Design review of a minibinder against an Inhella nuclear transport factor 2 family protein

The starting design is a helical minibinder of 77 residues that has no reliable predicted placement on its target, a nuclear transport factor 2 family protein from Inhella. All structures and binding outcomes here are computed predictions, and none is measured by experiment.

Target sequence: MQLHDIEAFFRAYADAYQDLNGDAVAAHCAAPMAISQGGKVTWWAEHAPVQDNMRQLCAVYREAGLDRVDFAIEQATLMGAHDAFALLRWTLTRADGSLLQQFRTGYHLHRHGGRTQVLLVTAFDENLAAMKPGA

Starting binder sequence: SDEELEPIFIMFVILAMMMKAQGKTVEEMKAFAKQVYGQVFDEKTIDEMVEVYANEDNEVASEKAEEILEKFLKERQ

This is the structural model for those sequences.
């Protein structure tokens, strides 16, 4: 895995979110996988609950008026040939250009059989309350 | 820098918990953790952190792993 592979992965991942396509987002995720969010760790043995999670997240983004998903990679650390840690700063905006949210997320990317997937996620300073319906 | 290592440590913790939940042996956990984190932490630190997750409930293991990380960070300064 090389640094340009990490950038390309997150462009495709961001595009899936921008399309509000929860199944496309989940296709970038491994099973089993784990997410640390809001002080809680959730892990899933199978892909179906990953799909359910990403569908629900995209529904929240749709109601909040998400139009555009941009990112900056603040840290990328290659961990051998098959693994990397990436710290991203996400910027989510509405169609009128107003800021919906900006936050940082950490990712463990794992490559197997030429395919790169998200294995682990942690939301370091996520503010989902600001994105809830009515926010 | 030490700030760059904290998010990587959190990823280590999640990985250790997941491998344990999958029923990996302590030796399988150590081997995989060294494969992934061997360029970030030294082997002694990785082995010690995996051992506490293999032998303790996750809450106790996390407290001990933080102490192990603090020793590692102190020694590298």
């Amino acid at each position: 895995m090389q640094l340009h592979d990490i950038e390309a992965f997150f462009r495709a991942y961001a595009d899936a979110y921008q399309d509000l396509n929860g199944d496309a987002v989940a296709a970038h995720c491994a099973a089993p996988m784990a997410i640390s969010q809001g002080g809680k760790v959730t892990w899933w043995a199978e892909h179906a609950p990953v799909q359910d999670n990403m569908r629900q997240l995209c529904a929240v983004y749709r109601e909040a008026g998400l139009d555009r998903v941009d990112f900056a990679i603040e840290q990328a650390t290659l961990m051998g040939a098959h693994d990397a840690f990436a710290l991203l700063r996400w910027t989510l905006t509405r169609a009128d250009g107003s800021l919906l949210q900006q936050f940082r997320t950490g990712y463990h990317l794992h490559r197997h059989g030429g395919r790169t997937q998200v294995l682990l996620v942690t939301a370091f300073d996520e503010n989902l309350a600001a994105m809830k319906p009515g926010a | 820098s030490d700030e760059e290592l904290e998010p990587i440590f959190i990823m280590f913790v999640i990985l250790a918990m997941m491998m344990k939940a999958q029923g990996k042996t302590v030796e399988e956990m150590k081997a995989f953790a060294k494969q992934v984190y061997g360029q970030v932490f030294d082997e002694k630190t990785i082995d010690e952190m995996v051992e506490v997750y293999a032998n303790e409930d996750n809450e106790v293991a996390s407290e001990k792993a933080e102490e192990i990380l603090e020793k590692f960070l102190k020694e590298r300064q």

Every substitution is in the binder, and each variant is compared with the baseline, the best design up to that point.

The first variant changes Asp2 to Asn, and predicted affinity is about the same. Removing this negative charge at the start of helix 1 leaves the binder still without a defined position, so the starting design remains the baseline.

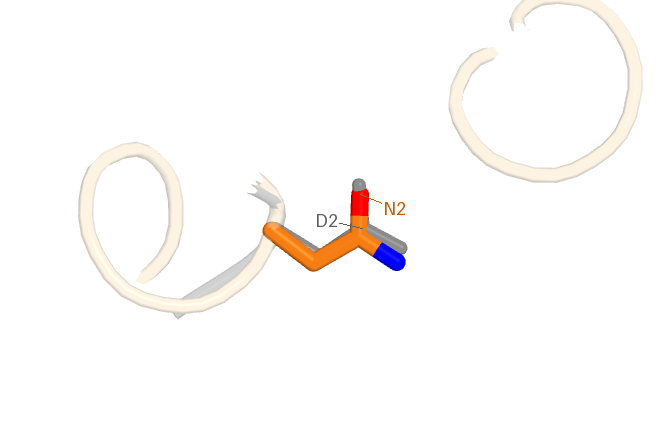
Asp2 to Asn, with the old side chain gray and the new one orange; target residues, blue in close-ups, are too distant to be drawn here. Dashes in these pictures mark polar contacts in a single prediction; the discussion ignores those that don't recur across predictions.

Pro7 to Phe with Gln35 to Arg is expected to give a weaker binder. The pair adds an aromatic ring to helix 1 and a positive charge to helix 2, but neither design docks convincingly, so contacts cannot explain the decline. Both substitutions are dropped.

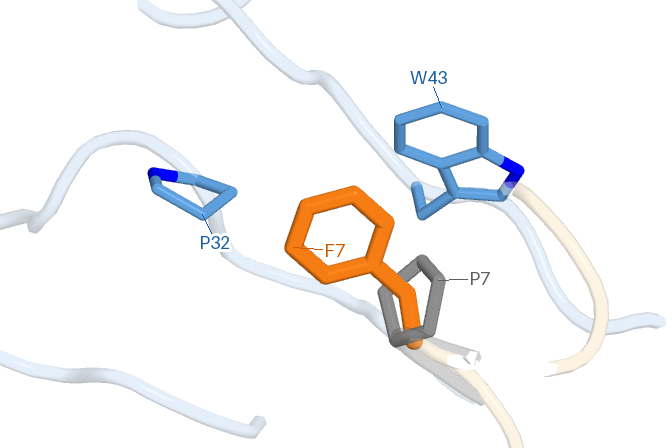
Pro7 to Phe, with the old binder laid onto the new pose and target Pro32 and Trp43 drawn.

With Met17 to Gln and Gln39 to Glu, predicted affinity is higher. The binder now takes a definite position, with helix 1 lying across the target's strands. The new polar residues are peripheral: Gln17 grazes target Val41, and Glu39, on helix 2, just reaches target Gly80 in a loop. Such light contacts hardly explain the gain, and neither substitution can be credited alone. Both enter the baseline.

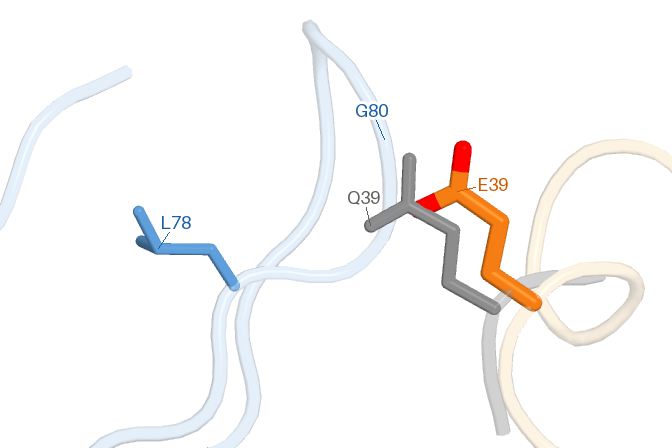
Gln39 to Glu, with target Leu78 and Gly80.

Changing Ile8 to Lys and Ile10 to Val makes predicted affinity much lower. In the baseline, binder Ile8 rests against target Thr77 and Phe85, and binder Ile10 against target Thr122 and Phe124. The variant has no dependable placement and is discarded. Either the added charge or the shortened side chain could be disrupting this largely nonpolar packing.

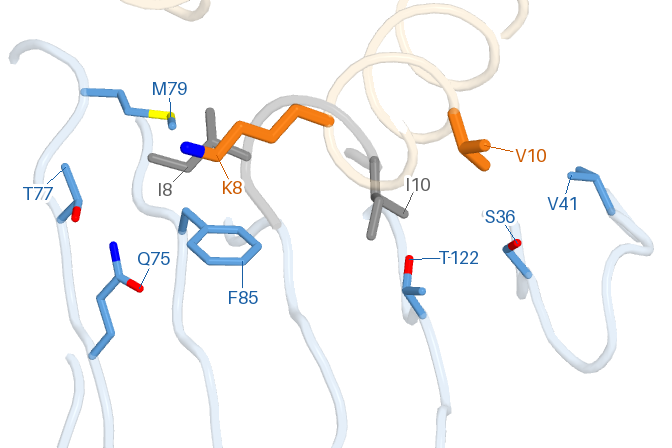
Ile8 to Lys and Ile10 to Val, with target residues including Val41, Thr77, Phe85 and Thr122.

The variant carrying Glu4 to Gln and Glu66 to Lys is expected to be a far weaker binder. Binder Glu4 lies against target Gln75 and makes a backbone hydrogen bond with it, while binder Glu66, on helix 4, has no persistent target contact. Docking becomes uncertain after the change. The shift toward positive charge may matter, but the two effects cannot be separated, and both glutamates stay.

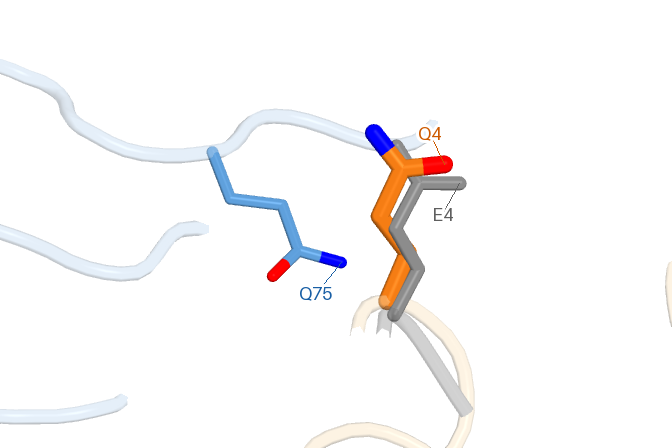
Glu4 to Gln, beside target Gln75.

Ile8 to Gln together with Met11 to Arg lowers predicted affinity sharply. Binder Met11 sits amid target Phe85, Gly106, Tyr107, His108, Leu120, Val121 and Thr122. A long, positive arginine may fit poorly there, and glutamine gives up the hydrophobic surface that binder Ile8 offers target Thr77 and Phe85. No clear binding mode survives, and the baseline stands.

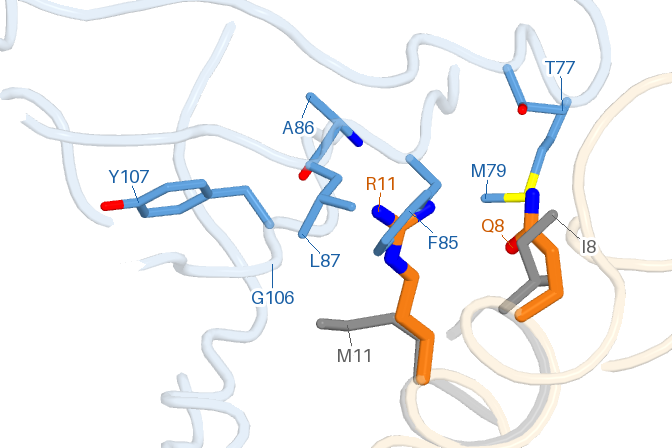
Met11 to Arg and Ile8 to Gln, laid onto the earlier design's pose, with target residues including Thr77, Phe85, Gly106 and Tyr107.

On its own, Ile8 to Asn is expected to make a much weaker binder. The design loses its defined position through this one polar substitution, which suggests that nonpolar contact with target Thr77 and Phe85 helps anchor helix 1. Isoleucine is retained.

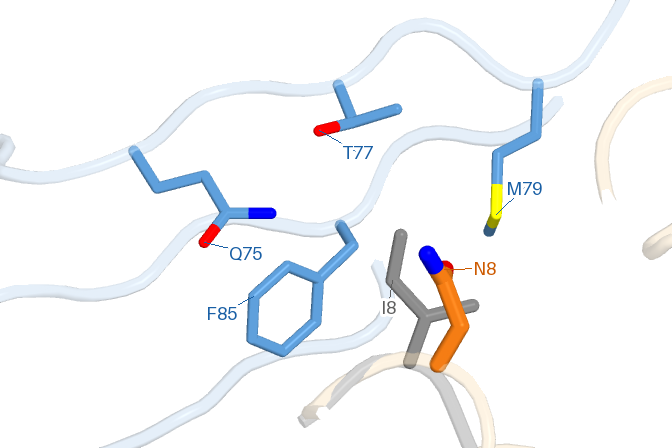
Ile8 to Asn, laid onto the earlier design's pose, with target Gln75, Thr77, Met79 and Phe85.

For Gln22 to Asp, predicted affinity is far lower. Binder Gln22, toward the end of helix 1, leans on target Trp43, and with aspartate the binder is no longer reliably placed. A short, charged side chain is probably a poor partner for the indole ring. The substitution is not kept.

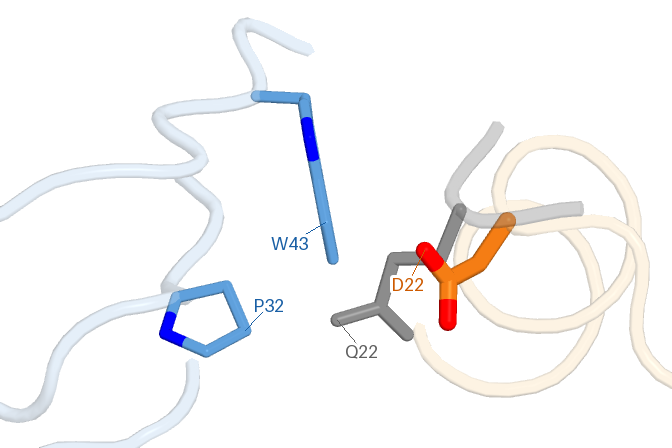
Gln22 to Asp, with target Pro32 and Trp43.

Gln22 to Val is expected to give a weaker binder, though the loss is smaller than with aspartate. Placement is again uncertain, so a nonpolar side chain is not enough beside target Trp43. Both replacements are shorter than glutamine and less favorable in a helix, and either property could account for the results. Glutamine stays.

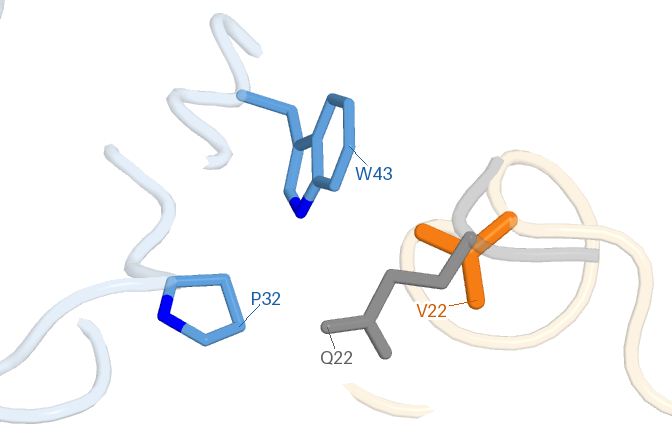
Gln22 to Val, with target Pro32 and Trp43.

Combining Pro7 to Val with Glu66 to Tyr leaves predicted affinity much lower. In the baseline, binder Pro7 meets target Phe85 and Phe124, whereas binder Glu66 has no lasting partner on the target. The variant does not settle into a clear position and is set aside. Position 7 is the more direct suspect, but an effect from helix 4 cannot be excluded.

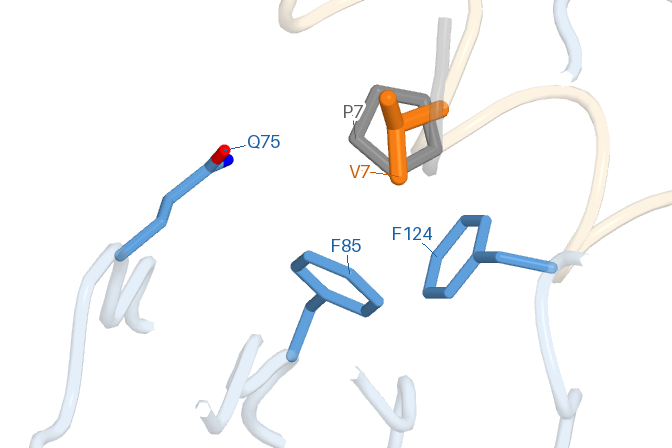
Pro7 to Val, laid onto the earlier design's pose, with target Gln75, Phe85 and Phe124.

With Met11 to Asp, the design is expected to be a far stronger binder. Methionine touches target Phe85 and the stretches from Gly106 to His108 and Leu120 to Thr122. Aspartate keeps only Phe85 and His108, but adds a hydrogen bond to that histidine. A short carboxylate paired with the imidazole plausibly suits this spot better than a bulkier side chain with broader contact. That reading also fits the earlier arginine variant, although it carried a second substitution. Asp11 joins the baseline.

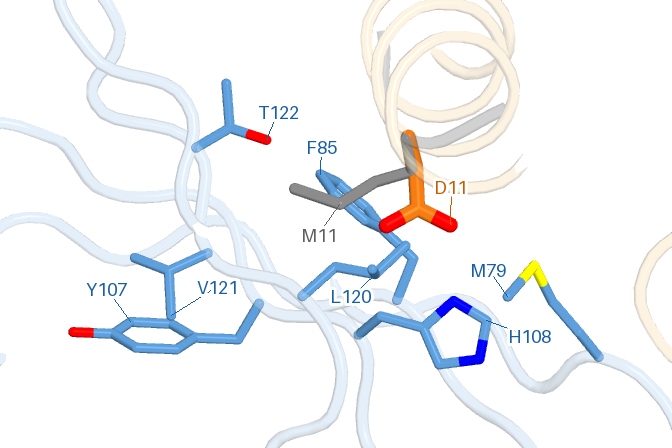
Met11 to Asp, with target residues including Phe85, His108, Leu120 and Thr122.

Pro7 to Tyr raises predicted affinity. Tyrosine preserves the contacts with target Phe85 and Phe124 and also reaches target Leu87. Its ring probably covers this hydrophobic patch more fully, and replacing proline may steady helix 1. The earlier phenylalanine and valine also removed proline, but each came with another substitution and on a different baseline, so neither is a clean comparison. Tyr7 is carried forward.

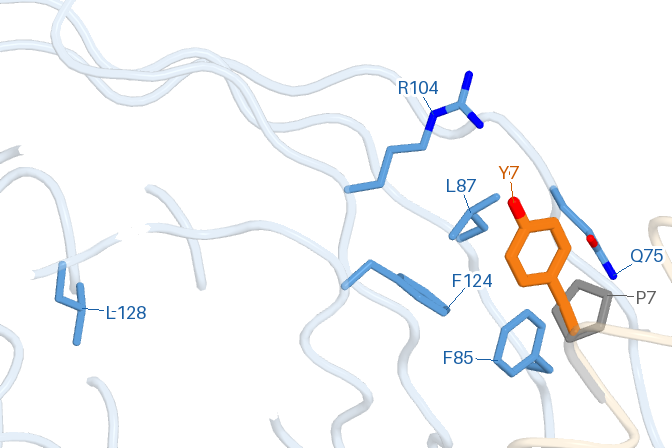
Pro7 to Tyr, with target residues including Phe85, Leu87, Arg104 and Phe124.

After Tyr37 to Ser, predicted affinity is much lower. Binder Tyr37, on helix 2, presses against target Met79, and the serine variant has no trustworthy docking position. Aromatic rings pair well with methionine, and serine is probably too small to provide that support. Tyrosine remains.

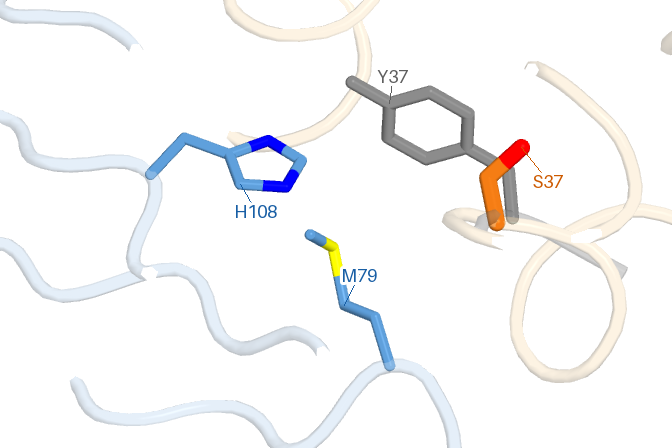
Tyr37 to Ser, with target Met79 and His108.

Ile14 to Val leaves predicted affinity essentially unchanged. Valine still contacts target Ser36, Val41 and Leu120 but no longer reaches Thr122, while binder Gln17 settles more closely on target Val41. The loss and gain may offset each other. The baseline keeps Ile14.

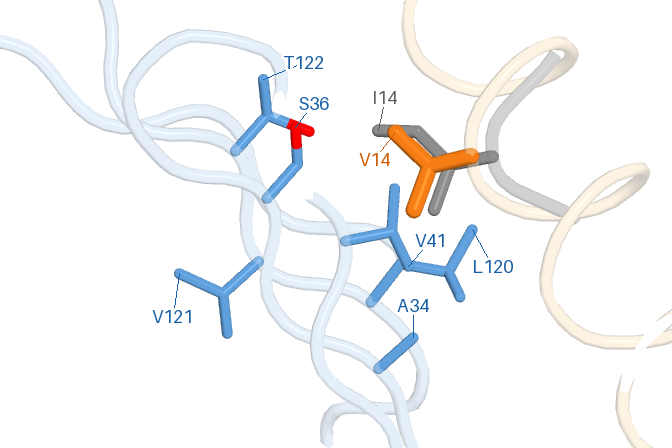
Ile14 to Val, with target residues including Ser36, Val41, Leu120 and Thr122.

Ile8 to Thr paired with Gln22 to Tyr is expected to produce a much weaker binder. The original side chains hold separate parts of helix 1 to the target, the isoleucine at Thr77 and Phe85 and the glutamine at Trp43. With both replaced, the binder's position is unresolved. This variant alone cannot apportion the loss, and neither substitution is adopted.

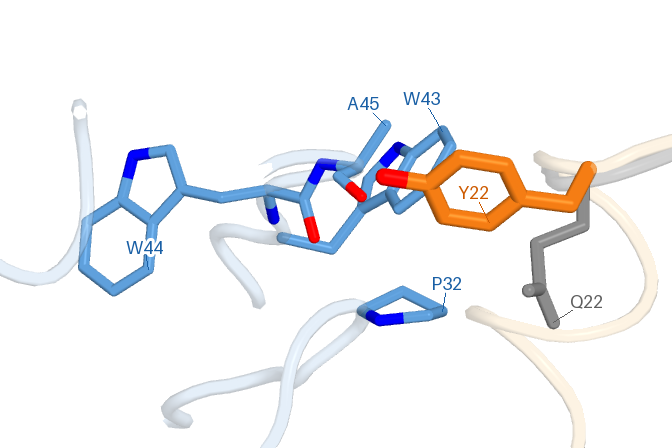
Gln22 to Tyr, laid onto the earlier design's pose, with target Pro32, Trp43, Trp44 and Ala45.

When Ile8 to Thr is made alone, predicted affinity is far lower. The binder still docks, but threonine only brushes target Gln75 instead of resting on Thr77 and Phe85. Binder Glu4 also loses its backbone hydrogen bond with target Gln75, and binder Val40 its contact with target Met79. Threonine is branched like isoleucine, so size and hydrophobicity seem to be what matters, in keeping with the lysine, glutamine and asparagine variants. Ile8 stays.

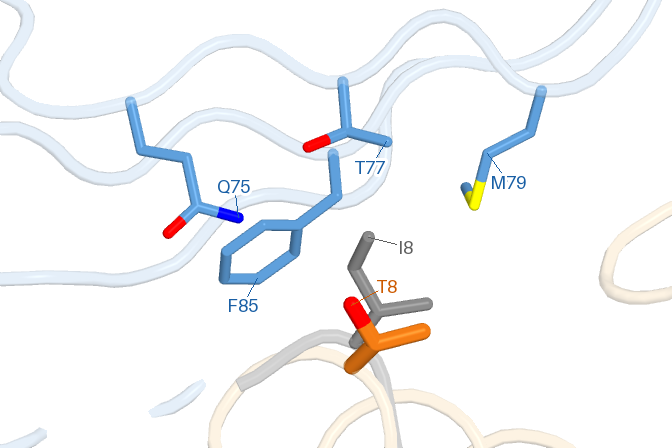
Ile8 to Thr, with target Gln75, Thr77, Met79 and Phe85.

A variant with Tyr37 to Gln and Val40 to Leu is expected to be a far weaker binder. Both original residues lie against target Met79. Glutamine makes only glancing contact with it, while leucine retains it and extends to target Thr77. Loss of the aromatic ring is the likelier cause, given the serine result, but leucine is untested alone. The baseline is unchanged.

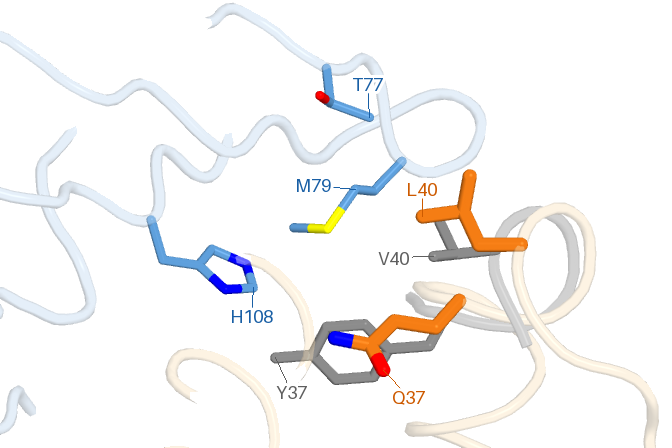
Val40 to Leu and Tyr37 to Gln, with target Thr77, Met79 and His108.

The best design overall carries Pro7 to Tyr, Met11 to Asp, Met17 to Gln and Gln39 to Glu. Its interface is modelled with confidence, and its predicted affinity is far higher than that of the starting design.

Final binder sequence: SDEELEYIFIDFVILAQMMKAQGKTVEEMKAFAKQVYGEVFDEKTIDEMVEVYANEDNEVASEKAEEILEKFLKERQ

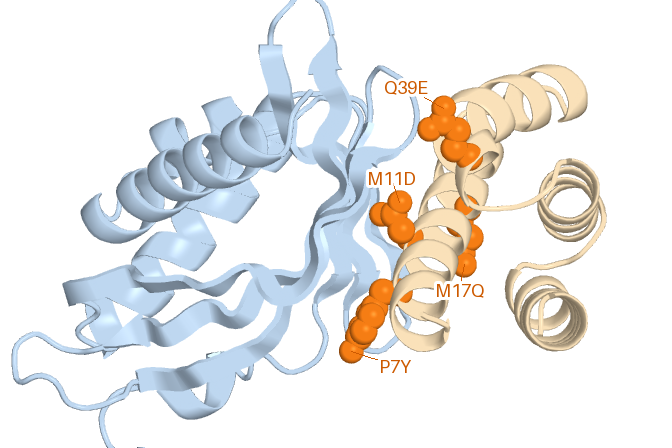
The whole final complex, with the target pale blue, the binder pale orange and the side chains that differ from the start as orange spheres.

The predictions favor a mostly hydrophobic helix face laid across the target's strands, with a short hydrogen-bonding side chain, binder Asp11, at target His108. Nearby they favor an aromatic residue at binder position 7 for target Phe85, Leu87 and Phe124, and isoleucine at position 8 for target Thr77 and Phe85. Glutamine is the best of the residues tried at binder position 22, against target Trp43, and helix 2 contributes through Tyr37 and Val40, which meet target Met79. Binder position 14 accepts isoleucine or valine. Binder Glu4, Ile10, Leu15, Met18, Ala21, Phe32 and Val36 complete the modelled interface, though their individual preferences are untested. The changes to avoid, on these predictions, are polar or charged residues at position 8, short replacements at position 22, and smaller polar residues in place of the ring at position 37.